# Reshaping a nanobody against a riboflavin kinase

Our target is a riboflavin kinase from Gemmatimonadota, or possibly one domain of it. Its site spans a sheet surface, the N-terminal loop and a helix near the C-terminus.

The target sequence: MTAMLPQEFRGKVVSGDGRGRQIGFPTANIDVADQQLSAIKCGVYDARVSRLGEEFVAIANLGRRPTFDGEQLRLEVHLLDFSCDLYGAEVDVLLLSHLRDEQAFEAVDALSTQIRADIVEVRKRQTIEGGGQSQ

The starting nanobody: QVQLVESGGGLVRPGGSLRLSCAASGSISRFLLMGWYRQAPGKQRELVARILSFGSTSYADSVKGRFTISRDNAKNAVYLQMNSLKPEDTAVYYCNARDRRSFSVQYWGQGTQVTVSS

Co-folded model of the target and the binder:
Amino acid sequence: MTAMLPQEFRGKVVSGDGRGRQIGFPTANIDVADQQLSAIKCGVYDARVSRLGEEFVAIANLGRRPTFDGEQLRLEVHLLDFSCDLYGAEVDVLLLSHLRDEQAFEAVDALSTQIRADIVEVRKRQTIEGGGQSQ
Amino acid sequence: QVQLVESGGGLVRPGGSLRLSCAASGSISRFLLMGWYRQAPGKQRELVARILSFGSTSYADSVKGRFTISRDNAKNAVYLQMNSLKPEDTAVYYCNARDRRSFSVQYWGQGTQVTVSS
């Protein structure tokens, strides 16, 4: 049974593996206890992030990563229109809606293309210009 | 400043229907999302249905297929159509909205009572 969105989490930005930065989409890993995340289906989400009163449109990825003793849930966010290092900051993350399931990509080009499509969709979902109409 | 006013609650027999309305004092385009919560005596308030600004809807499992949330931007209103009502749907229903600029800022209505009873 999957928890109903929206869901809000608070956590500290911690170091990740840097994969997003390498392909031009820096991500922040958010330290949130597994039990808070376990009711949420893994996948890519439309999100908002708040830090010190500033709000950002974001893409969130909830996925499982191998550990020594099994797997750990990881919450990663990419902030749109933001490039500063957030390491160590406390942030609030609001998950709004599911965009897609996680996918494995054989090439960086395919991954970059998908992330650009995700950004377009998130901007569409969170904008009120002519987009206040249903699609 | 922002006011949400619910209406449409009442007493209804099991199997009946009610339509709740939530009127906002300003444009609902200022909200990131709107939704309906309910609270039965002695229980915690729970999210029943929500609608995002782009039209996506979501429902608690206990009401899926029976309740429908909808929005009318021209009237600055959100509705909850409740069909096939059961005694366990008895609660005070609250309209809620989250501010688009700051999602931690929430607005609540005063609530409307729904009672499903013989």

Numbering runs sequentially along each chain, without an antibody scheme. Every structure and binding effect here is a computational prediction, not a laboratory measurement.

## R100F

We begin in the binder's CDR3, where Arg100 hydrogen-bonds to the backbone of target Gln126 and, through its own backbone, to target Arg48. At a quick pass, R100F seems to hurt predicted binding badly. No reliable placement emerges. Phenylalanine cannot make the side-chain bond, which may matter in this setting.

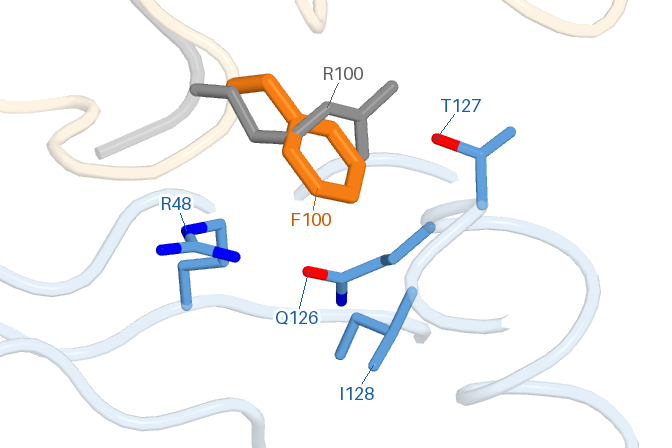
R100F beside target Arg48, Gln126 and Ile128, with the old side chain gray, the new one orange and the target blue. The close-ups each come from a single predicted structure, whose polar contacts are dashed; the text counts only contacts that most of the models share.

## S58I + Y59L + R101G

Binder Ser58 rests on target Met4, Tyr59 grazes it, and Arg101 brushes target Arg48 and Glu55. Here's the takeaway: predicted binding deteriorates sharply. The complex becomes uncertain, and we cannot single out a culprit.

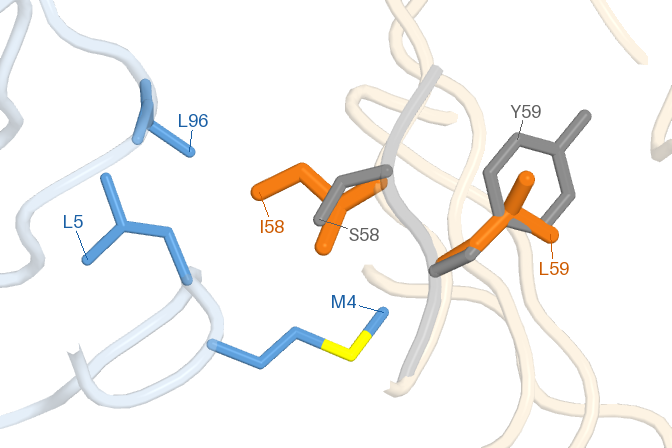
S58I + Y59L laid onto the earlier design's pose, near target Met4, Leu5 and Leu96.

## L52I + F103A

Binder Leu52 lies against target Leu96, while Phe103 covers a broad patch including target Glu8, Arg48, Glu55 and Leu94. Against the target, this variant is predicted to perform far worse than the best design so far. It has no dependable pose, and either change could be responsible.

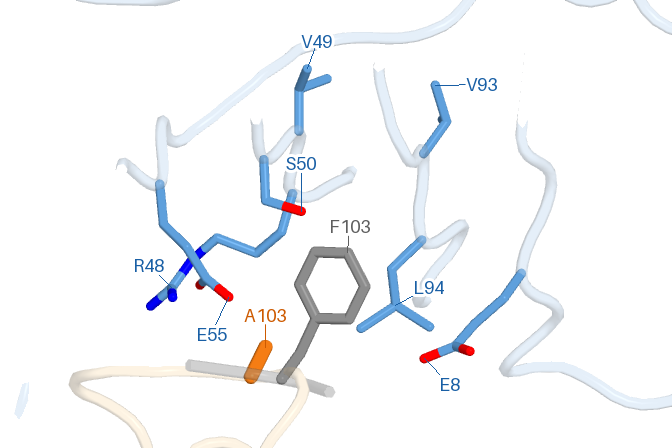
F103A with target Glu8, Arg48, Glu55 and Leu94.

## L32F

In CDR1, binder Leu32 meets target Leu96. On a quick look, L32F seems to cost a great deal of predicted binding. The binder's position is unresolved; perhaps a rigid ring suits this hydrophobic contact less well than leucine does.

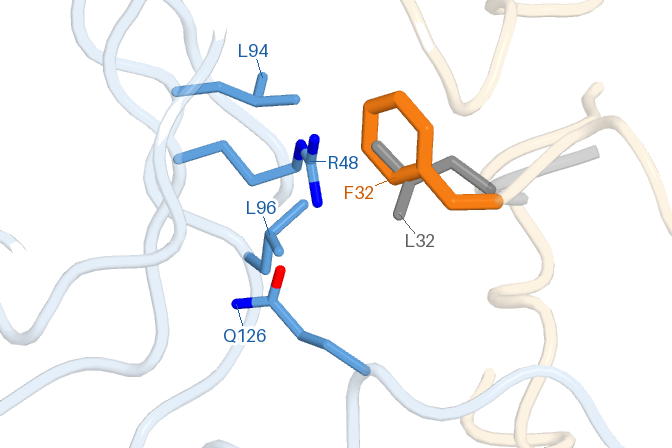
L32F among target Arg48, Leu94, Leu96 and Gln126.

## S53G + F54T + F103A

Binder Ser53 skims target Arg125 and Gly132, Phe54 leans on Arg125, and Phe103 covers its patch of sheet. The takeaway: predicted binding improves, and we keep all three changes.

Gly53 grazes target Ile128, and Thr54 stays on Arg125. Ala103 retains contact with Arg48 and a backbone bond to Glu55, while binder Leu52 loses its packing with Leu96. Smaller side chains may let the loops settle, though no single change earns the credit.

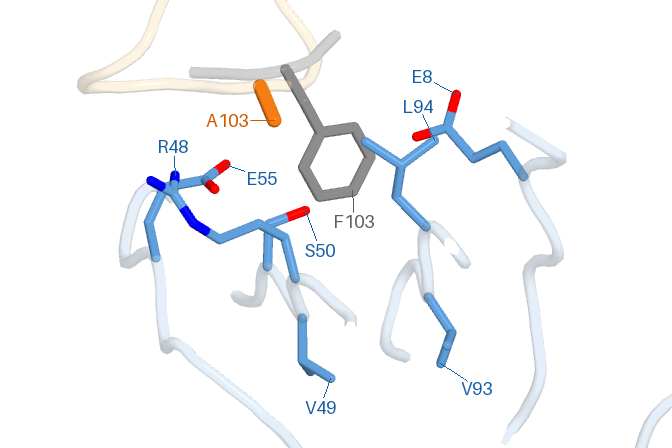
F103A against target Glu8, Arg48, Glu55 and Leu94.

## R50F + A103Y

Binder Arg50 contacts target Met4, Leu5 and Pro6 and hydrogen-bonds to the backbones of Leu5 and Leu96; Ala103 sits on Arg48. This variant performs far worse in the prediction than the best design so far. No convincing complex forms, possibly because two added rings crowd the interface.

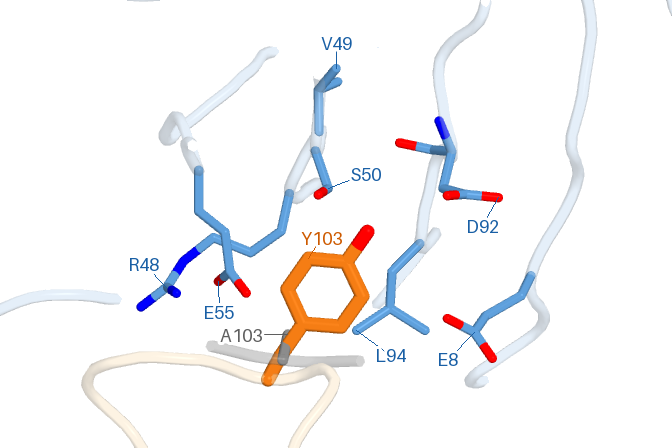
A103Y near target Glu8, Arg48, Glu55 and Leu94.

## L52R + A103T

Binder Leu52 now only brushes target Ser97, while Ala103 holds Arg48 and Glu55. At first glance, the pair seems very damaging to predicted binding. The placement is unreliable. A charge near the target's leucines or a branched residue against its sheet could each be to blame.

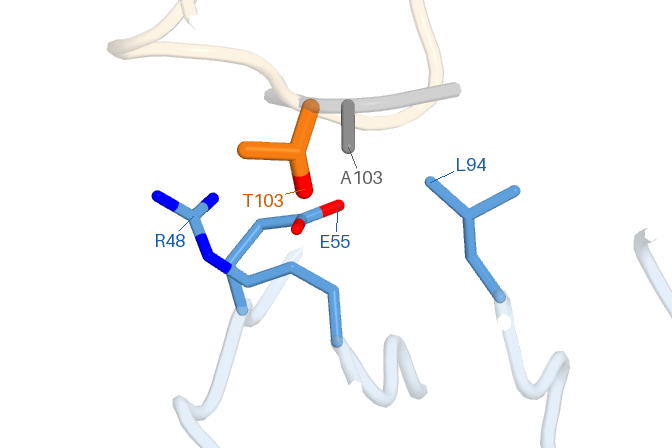
A103T laid onto the earlier design's pose, beside target Arg48, Glu55 and Leu94.

## R50P + S102R

Binder Arg50 still has its backbone bonds to target Leu5 and Leu96, and Ser102 touches Glu55. The upshot is that predicted binding improves, so both changes carry forward.

Pro50 gives up those bonds but stays against Met4 and Pro6. Arg102 keeps the Glu55 contact and adds a hydrogen bond to the backbone of target Gly53. Compact nonpolar packing, the new bond, or both may explain the gain.

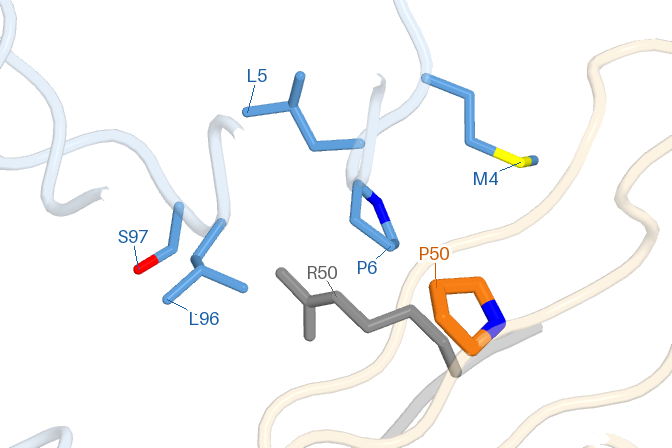
R50P with target Met4, Leu5, Pro6 and Leu96.

## L52I

Binder Leu52 makes only glancing contact with target Leu96 and Ser97. Against the target, L52I is predicted to perform worse than the best design so far. Yet Ile52 packs more fully against Leu96, so the contacts do not explain the loss.

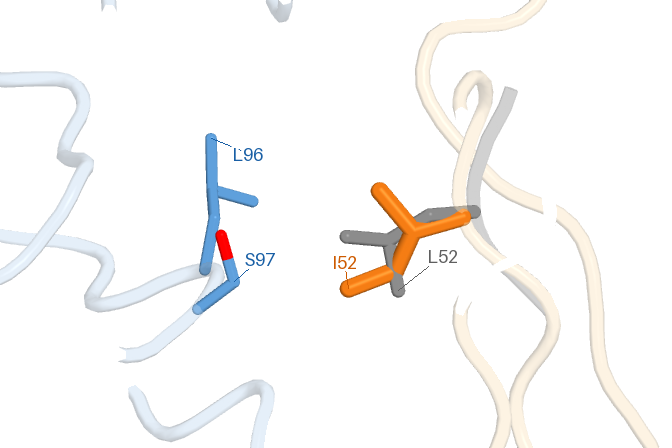
L52I beside target Leu96 and Ser97.

## S27N + L32R + R100F

Binder Ser27 has no consistent partner, Leu32 lies against target Arg48 and Leu96, and Arg100 keeps its backbone bond to Arg48. A quick pass suggests a large drop in predicted binding. The pose is uncertain. Arg32 would bring positive charge beside target Arg48, a plausible but unisolated cause.

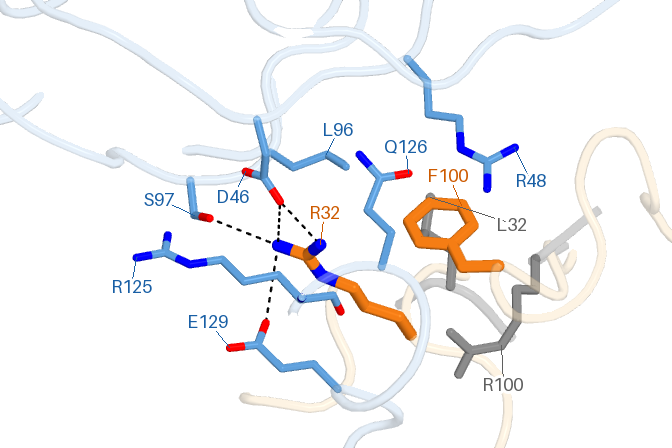
L32R + R100F near target Asp46, Arg48, Leu96 and Gln126.

## L32F + T54V + R102K

Binder Leu32 touches target Arg48 and Leu96, Thr54 touches Arg125, and Arg102 engages Gly53 and Glu55. The takeaway here: predicted binding deteriorates severely.

Phe32 adds contact with target Gln126 and Val54 stays on Arg125, but Lys102 loses the Gly53 bond. That loss may contribute, as may Phe32, which already fared poorly alone.

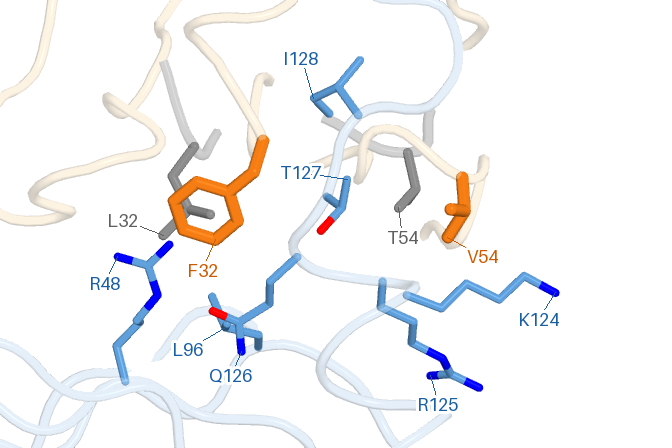
L32F + T54V with target Arg48, Leu96, Arg125 and Gln126.

## S56N + R100F

Binder Ser56 has no lasting contact, and Arg100 bonds to target Arg48 through its backbone. This variant is predicted to perform better than the best design so far, and takes its place.

The pose shifts. Asn56 reaches target Arg125, and Phe100 keeps the backbone bond while meeting Ile128. Binder Asn73 also reaches Ile128, while Arg102 loosens from Glu55. Since R100F featured in two earlier losses, its value probably depends on Asn56 or the other accumulated changes.

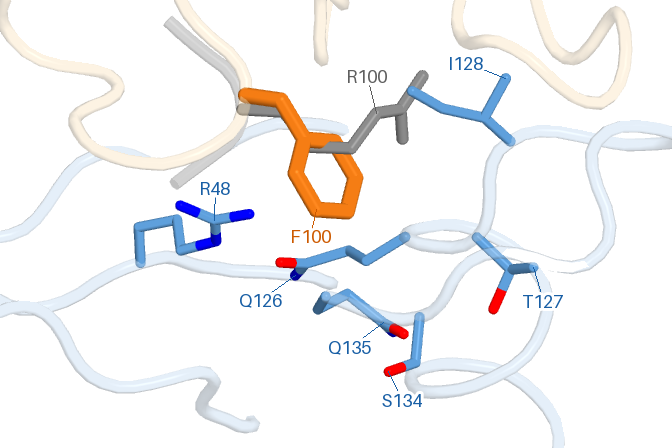
R100F beside target Arg48, Gln126, Thr127 and Ile128.

## F31Y + F100L

Binder Phe31 grazes target Ile128, while Phe100 rests on it and bonds to Arg48. On a quick reading, the pair seems to weaken predicted binding greatly. No trustworthy placement remains. Leucine may cover Ile128 less well, or the added hydroxyl may be unwelcome.

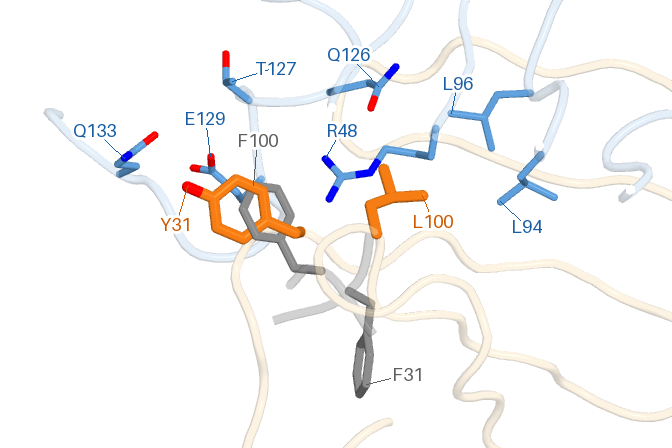
F31Y + F100L near target Arg48, Leu96, Gln126 and Thr127.

## A103S

Binder Ala103 makes a backbone hydrogen bond to target Glu55. The bottom line for A103S: predicted binding deteriorates steeply. The complex is no longer well defined. Serine could make the same backbone bond, so its hydroxyl may be poorly accommodated near target Leu94.

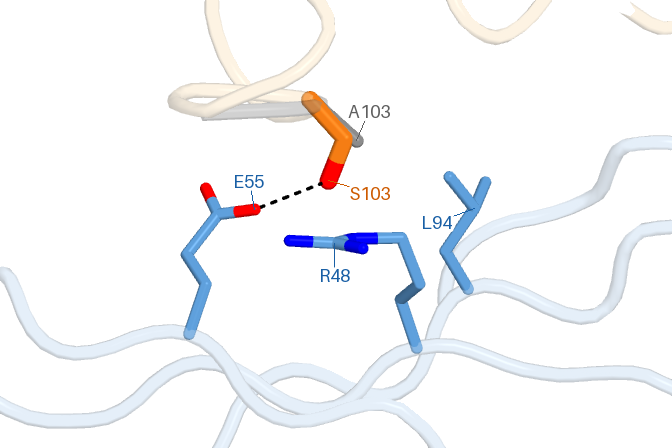
A103S with target Arg48, Glu55 and Leu94.

## L52Y + R102H + S104Y

Binder Leu52 now lies against target Arg125; Arg102 skims Gly53 and Glu55, and Ser104 skims Glu55. Against the target, this variant is expected to perform far worse than the best design so far. Its position cannot be pinned down, and any of the three new rings might interfere.

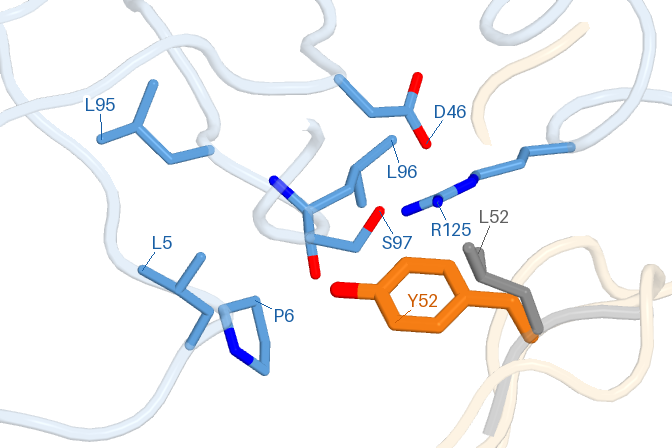
L52Y laid onto the earlier design's pose, near target Pro6, Leu96, Ser97 and Arg125.

## G53N + R102A

Binder Gly53 lightly touches target Thr127, and Arg102 lightly touches target Gly53 and Glu55. At a quick pass, these changes seem to hurt predicted binding heavily.

Asn53 bonds to the backbones of target Arg125 and Thr127, Ala102 meets Glu55, and other contacts appear. But binder Leu32, Asn56 and Asn73 lose Gln126, Arg125 and Ile128, respectively. The new bonds may come at the expense of a better overall fit.

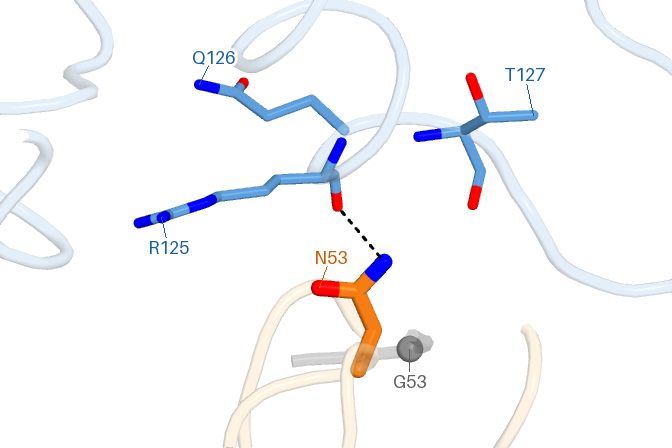
G53N beside target Arg125, Gln126 and Thr127.

## T54A

Binder Thr54 rests against target Arg125. Here's the takeaway for T54A: predicted binding improves, and we keep it. Ala54 preserves that contact, and binder Leu52 regains packing with Leu96. A methyl group appears sufficient, and trimming the branch may let CDR2 sit closer.

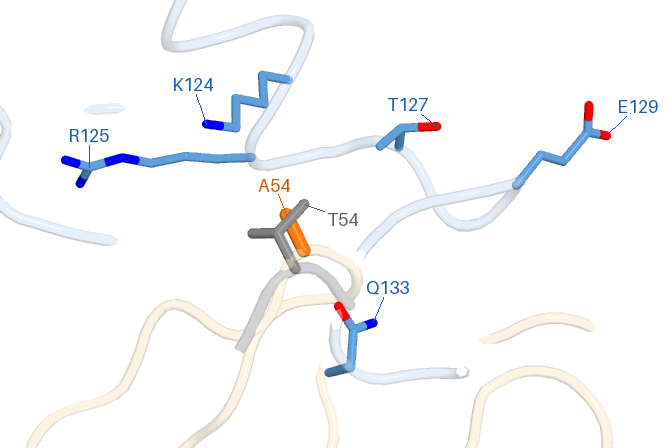
T54A with target Lys124, Arg125, Thr127 and Glu129.

## What this target wants

The best design overall carries R50P + S53G + F54A + S56N + R100F + S102R + F103A. Its predicted binding is far better than the starting nanobody's, with a confidently modelled interface.

Its sequence: QVQLVESGGGLVRPGGSLRLSCAASGSISRFLLMGWYRQAPGKQRELVAPILGAGNTSYADSVKGRFTISRDNAKNAVYLQMNSLKPEDTAVYYCNARDFRRASVQYWGQGTQVTVSS

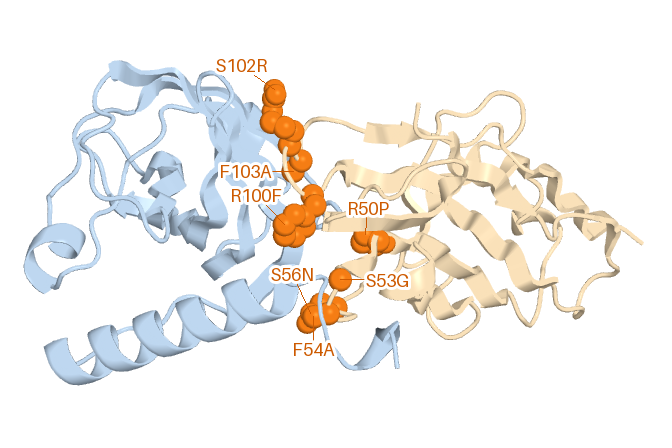
The whole final complex, with the target pale blue, the binder pale orange and side chains that differ from the start as orange spheres.

The predictions favor aliphatic side chains along the target's sheet and N-terminal loop. Binder Leu32 spans target Arg48, Leu96 and Gln126, Leu52 bridges Leu96 and Arg125, and Leu33 and Leu47 cover Pro6 and Met4. The binder's Arg98 and Arg30 add packing against Leu94 and Ile128.

Near target Arg125, they favor a compact CDR2, with Gly53, Ala54 and Asn56. In CDR3, they favor Ala103 against Arg48 and, in this setting, Phe100, whose backbone bonds to Arg48 while its ring meets Ile128. Binder Pro50 and Arg102 are supported only as a pair.

The clearest things to avoid are phenylalanine at binder position 32, isoleucine at 52 and serine at 103, each predicted to weaken binding on its own. Extra contacts alone are a poor guide: the predictions favor side chains that let the whole binder fit.